Designing a nanobody against an FeS-binding protein from Planctomycetota

The surface this nanobody covered was mostly a face of β-strands, with hydrophobic side chains lying among polar and charged ones and loops at the margins. It belonged to an FeS-binding protein from Planctomycetota, of which the sequence here may be just one domain.

Target: MSPRKFFCTFPQERISEPIISHTLGEKFGVVPNIRAASIDDAVALVAVEIEGDPEQIEKAVAYLVEKGVKVEEMAADGENPSA

Starting nanobody: QVQLVESGGGLVQAGGSLRLSCAASGSISNAMLLGWYRQAPGKQRELVAVILMRRQIEYADSVEGRSTISSDNAKNTVYLQLSSLKPEDTAVYYCNARFLDESDGWRIYKYWGQGTQVTVSS

Residues are numbered sequentially along each chain, without an antibody numbering scheme. The structures and every shift in binding described here were computed, and none was checked by experiment.

At the start, the binder's CDR1 lay against target Phe7 and Leu45, while CDR2 covered Phe7, Thr9, Lys70 and Glu72. CDR3 spread over the Arg35 to Ser38 stretch and reached Asp40 and Met74. Each step was compared with the working design, meaning the best one up to that point. All changes were made in the binder.

Step 1. R55H ranked about the same as the starting design and was not kept. Neither arginine nor histidine at this CDR2 position held a steady contact with the target, which probably explains why giving up the positive charge mattered so little.

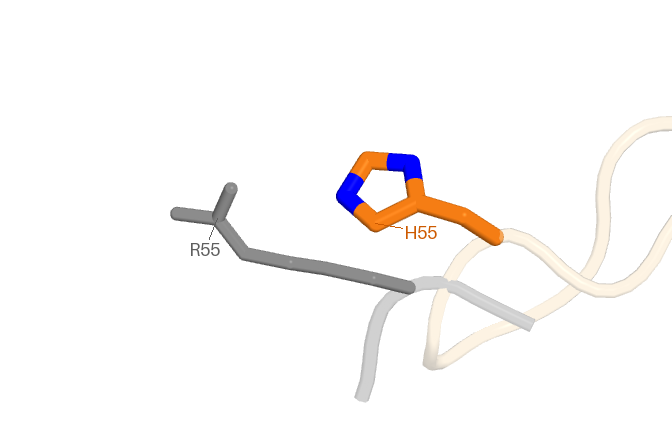
R55H, with no target residue near enough to draw; close-ups show the old side chain in gray, the new in orange and target residues in blue. Here and below, any dashes link polar atoms that lie close in one sampled model; some don't hold up in repeat predictions, and the text doesn't count them.

Step 2. M32K ranked higher and became the working design. In CDR1, methionine had rested against target Phe7, and lysine did likewise. Lysine has a long hydrocarbon stem that can lie along an aromatic ring while its charged tip stays in water. That made the swap chemically reasonable, but the shared contact did not explain the gain.

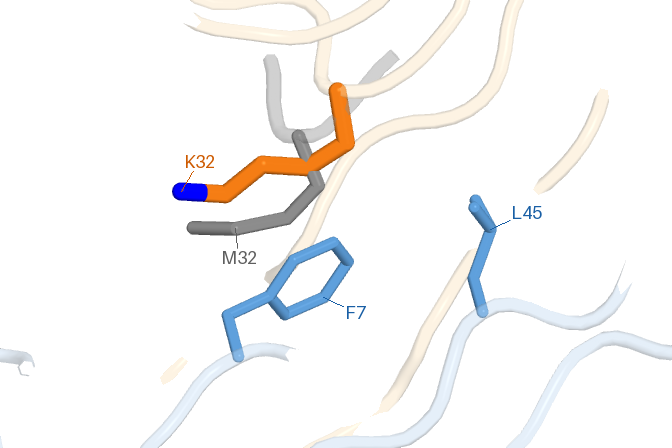
M32K beside target Phe7 and Leu45.

Step 3. I108L left the ranking essentially unchanged, so isoleucine stayed. This CDR3 residue covered target Ala36, Ala37, Ser38 and Leu45. Leucine kept those contacts and added Phe7, while binder Met53 and Leu100 also touched more of the target. The patch apparently accepted either branched hydrophobic side chain.

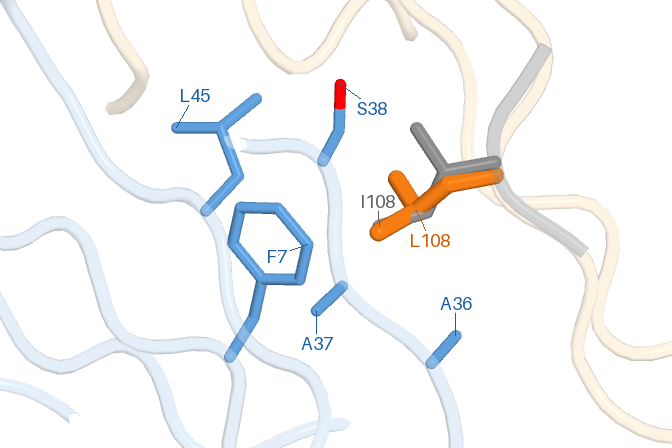
I108L among target Phe7, Ala36, Ala37, Ser38 and Leu45.

Step 4. With K110R the design ranked no higher or lower, and the change was dropped. The CDR3 lysine had only grazed target Ser38, whereas arginine hydrogen-bonded to it and to the backbone of Ile39. Such bonds may have done little more than replace those already made with water.

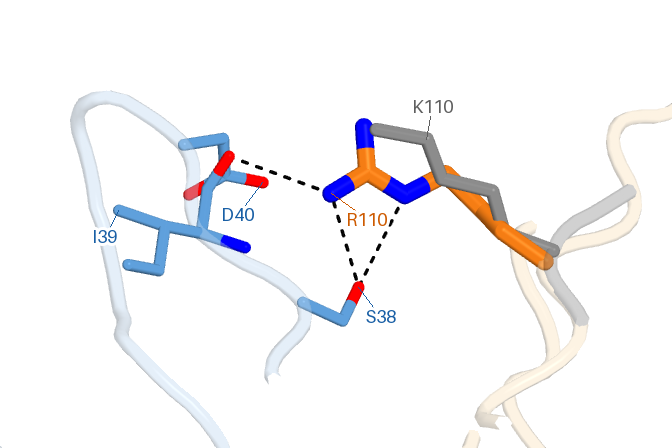
K110R near target Ser38, Ile39 and Asp40.

Step 5. L100I ranked lower and was set aside. Leucine at this CDR3 position had touched both Phe7 and Met74 of the target, but isoleucine retained only Phe7. Isoleucine branches closer to the backbone, so the likely problem was a shape that no longer reached Met74, despite equal size and similar hydrophobicity.

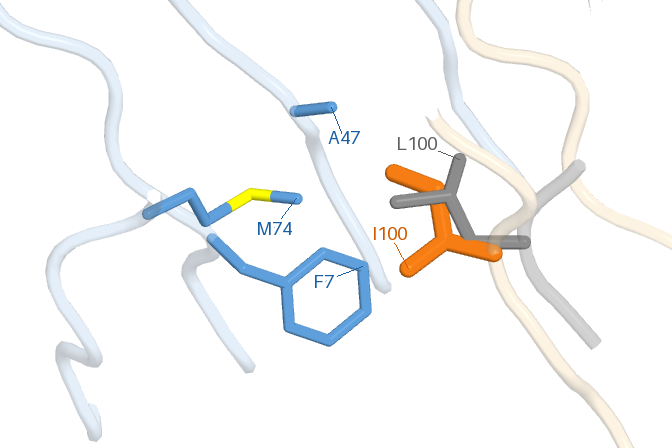
L100I with target Phe7, Ala47 and Met74.

Step 6. R55H and Q56Y together ranked better, and both were carried forward. His55 again had no steady partner. Next to it in CDR2, tyrosine took over glutamine's contact with target Lys70, offering a broad ring for the lysine stem to lie against. Binder Met53 also gained contacts with Thr9 and Lys70, and binder Leu100 with Ala47. Since R55H alone had made no difference in step 1, the tyrosine was the likelier source of the gain.

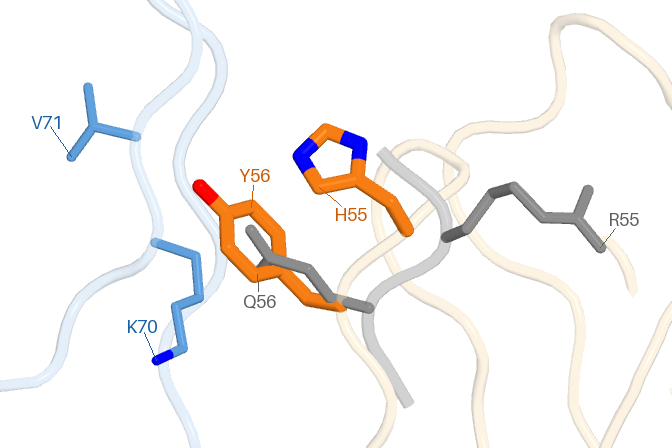
Q56Y and R55H, with target Lys70 and Val71.

Step 7. M53P ranked worse, so methionine remained. From CDR2, it had spanned target Phe7, Thr9, Lys70 and Glu72. Proline merely brushed Phe7, Thr9 and Glu72 and lost Lys70 altogether. Its short ring probably could not fill the same space, and it may also have constrained the loop's backbone.

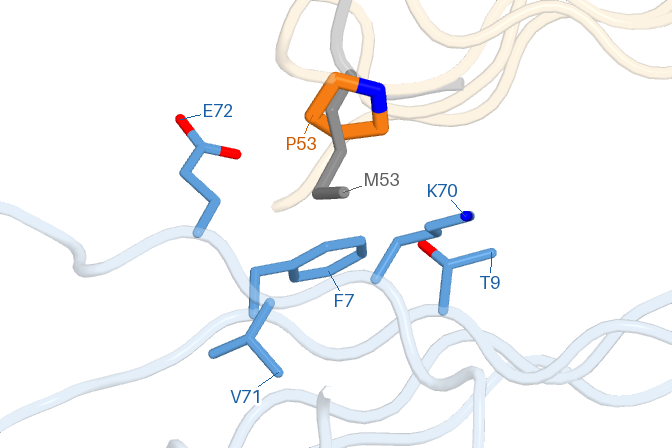
M53P facing target Phe7, Thr9, Lys70 and Glu72.

Step 8. Y56D ranked below the working design and was discarded. Aspartate still touched target Lys70 and even formed a salt bridge with it, but binder Met53 lost its contacts with Thr9 and Lys70. Together with step 6, this suggested that a large ring, and the packing it supported nearby, was worth more here than an opposite charge.

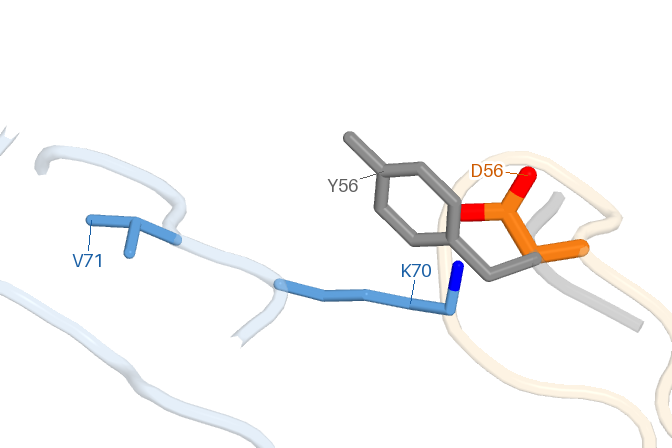
Y56D next to target Lys70 and Val71.

Step 9. L52R also ranked lower and was not adopted. The CDR2 leucine had sat against target Thr9, and arginine kept that contact while adding a hydrogen bond to it. The contacts alone did not account for the drop. One possibility was that a long, charged side chain paid too much for shedding water in a spot suited to leucine.

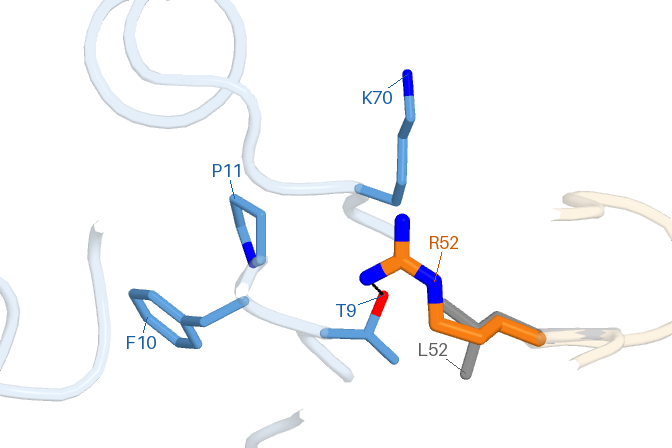
L52R with target Thr9, Phe10, Pro11 and Lys70.

Step 10. Combining L52S with Y56F ranked far worse, and neither was kept. Ser52 still touched target Thr9, and Phe56 still touched Lys70. Binder Met53 lost Thr9, although framework Tyr37 gained a contact with target Asp40. Serine removed hydrophobic bulk and phenylalanine removed a hydroxyl. Neither was tried alone, so the loss could not be assigned, though a preference for leucine at 52 would also fit step 9.

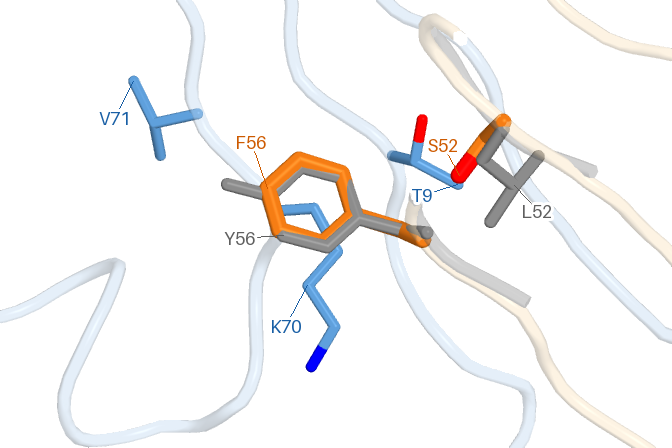
L52S and Y56F near target Thr9, Lys70 and Val71.

Step 11. K32M with M53E ranked far lower, leaving the working design in place. The pair could not be modelled in a reliable binding position, so there were no new contacts to read. Beforehand, Lys32 had touched target Phe7 and, by this stage, formed a salt bridge with Glu72, while Met53 lay across both. The pair undid step 2 and put an acid where methionine had met Glu72. Charge repulsion was plausible, but the two effects could not be separated.

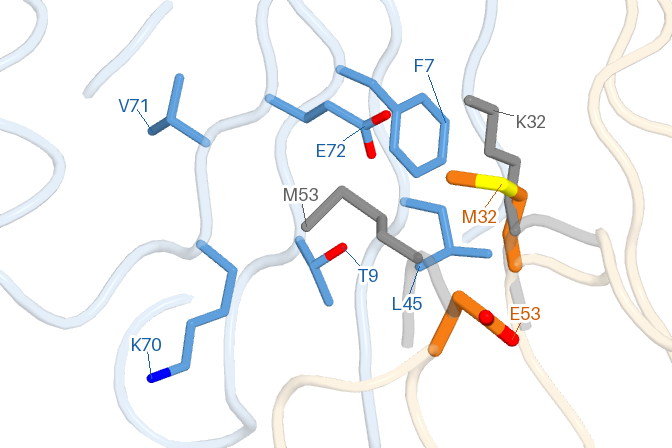
M53E and K32M with target Phe7, Thr9, Leu45, Lys70 and Glu72.

Step 12. E102M ranked higher and gave a new working design. The CDR3 glutamate had touched target Met74 but sat close to the like charge of Asp77. Methionine lay against Lys5 and Gly78 instead. Elsewhere, binder Tyr37 met Asp40 and binder Tyr56 met Glu72, while Lys32 lost its salt bridge. Relief of repulsion near the target's acidic loop was a likely contributor, along with the new packing.

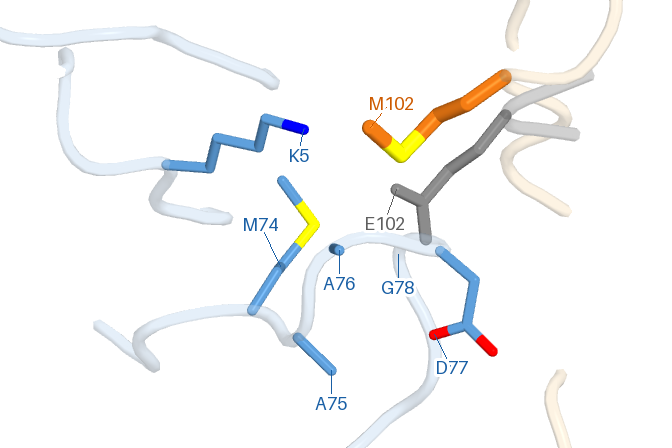
E102M beside target Lys5, Met74, Asp77 and Gly78.

Step 13. G105Y ranked level with the working design and was not retained. Neither glycine nor tyrosine at this CDR3 position made steady contact with the target, so the added ring presumably faced solvent. Binder Met102 picked up Met74 and binder Tyr56 lost Glu72, with no evident net effect.

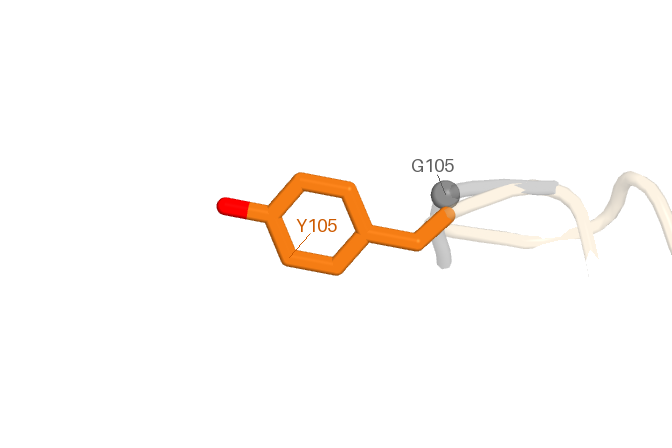
G105Y, with no target residue close enough to be drawn.

Step 14. The pair Y109E and K110G made no real difference to the ranking and was left out. In CDR3, position 109 had no steady partner before or after, and glycine gave up only the lysine's glancing contact with target Ser38. Even a shift toward negative charge seemed tolerable at this edge of the interface.

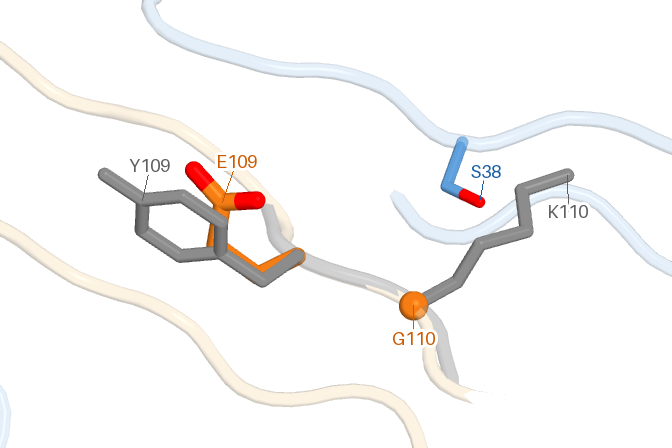
K110G and Y109E, with target Ser38.

Step 15. K110G alone likewise ranked about the same, and lysine stayed. The faint contact with target Ser38 disappeared again. With arginine, lysine and glycine all ranking alike, this side chain appeared to add little to predicted binding.

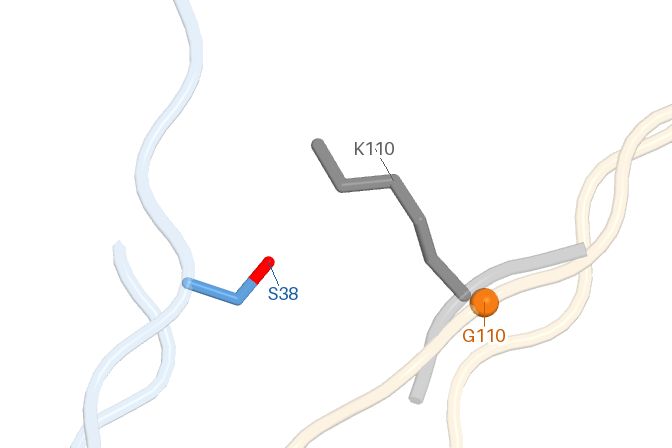
K110G near target Ser38.

Step 16. L33Y ranked worse and was rejected. Leucine in CDR1 had rested on target Leu45, and tyrosine reached both Leu45 and Val43. However, binder Tyr37, Met53 and Tyr56 lost their respective contacts with Asp40, Thr9 and Glu72. The larger ring may have nudged the binder out of its close fit.

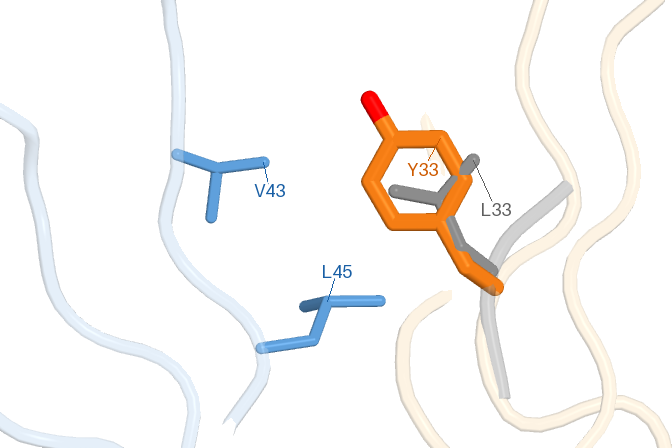
L33Y against target Val43 and Leu45.

Step 17. L33P ranked much lower, so leucine remained. Proline also touched target Val43 and Leu45, but the interface rearranged. Binder Glu58 traded its salt bridge with Lys70 for one with Arg14, and binder Lys32 regained Glu72. Binder Tyr56 lost Glu72, and binder Ile108 lost a contact it had by then made with Phe7. Since both a larger and a smaller, rigid residue fared worse, leucine's shape probably helped seat the binder.

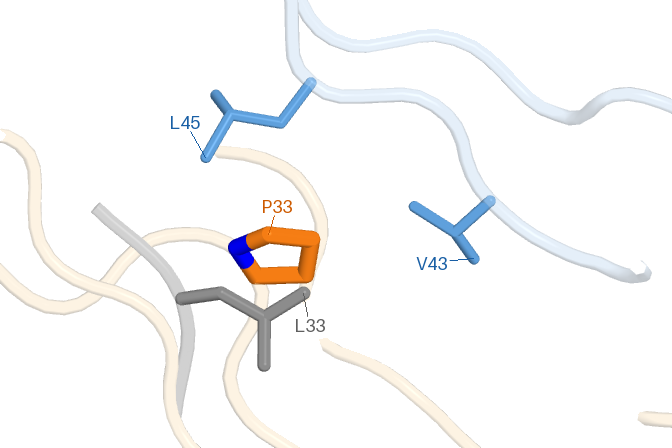
L33P against target Val43 and Leu45.

Step 18. M53P together with K110G ranked lower and was not kept. Pro53 held only target Glu72, giving up Phe7, Thr9 and Lys70, and Gly110 had no steady contact. Binder Lys32 recovered its salt bridge, while Tyr37 and Tyr56 lost Asp40 and Glu72 respectively. Because K110G alone had been neutral and M53P alone had ranked worse, proline was the probable cause.

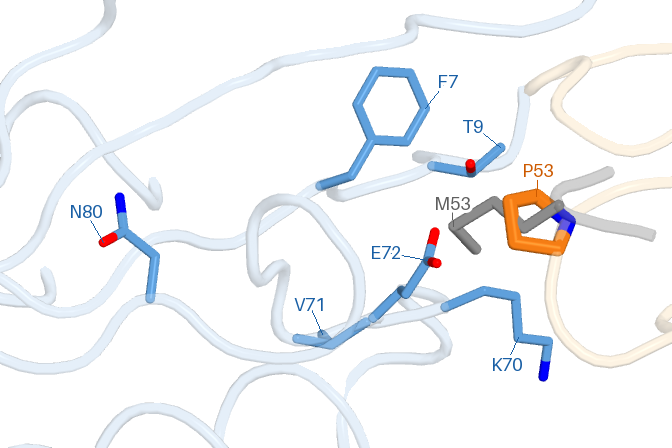
M53P with target Phe7, Thr9, Lys70, Glu72 and Asn80.

The best design overall was the one from step 12, carrying M32K, R55H, Q56Y and E102M. It ranked far higher than the start, and its interface was predicted with confidence.

Final nanobody: QVQLVESGGGLVQAGGSLRLSCAASGSISNAKLLGWYRQAPGKQRELVAVILMRHYIEYADSVEGRSTISSDNAKNTVYLQLSSLKPEDTAVYYCNARFLDMSDGWRIYKYWGQGTQVTVSS

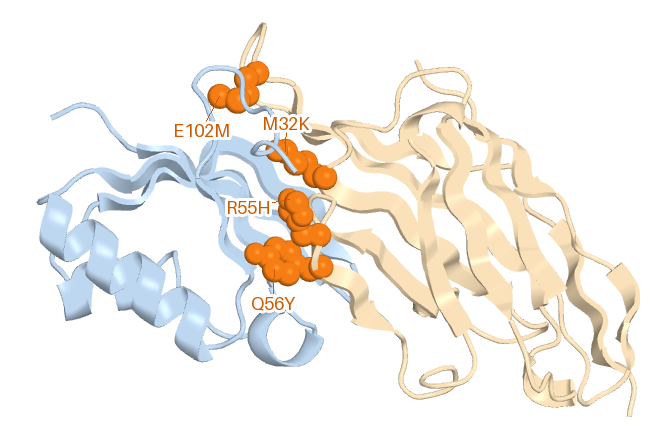
The whole final complex, with the target pale blue, the binder pale orange and side chains that differ from the start as orange spheres.

The predictions favored broad, well-shaped packing across this target's strands. In the binder, that meant leucine at 33 against target Leu45, leucine at 52 against Thr9, a long flexible methionine at 53 across Phe7, Thr9, Lys70 and Glu72, and tyrosine at 56 against Lys70. Leucine at 100 reached Phe7 and Met74, while 108 accepted leucine or isoleucine.

Near the target's acidic terminal loop, the predictions preferred uncharged methionine at 102 and lysine at 32, which in the final model lay on Phe7 and hydrogen-bonded to Asn80 and the Gly78 backbone. Binder Trp106 covered a wide patch including Lys5, Arg35 and Met74, and binder Arg98 and Glu58 formed salt bridges with Asp40 and Lys70, though none of those three was varied. Positions 55, 105, 109 and 110 tolerated what was tried.

The things to avoid, by these predictions, were proline at 33 or 53, a bulky ring at 33, isoleucine at 100, an acid near target Asp77, and trading good packing at 52 or 56 for a charged side chain, even one that made a new hydrogen bond or salt bridge.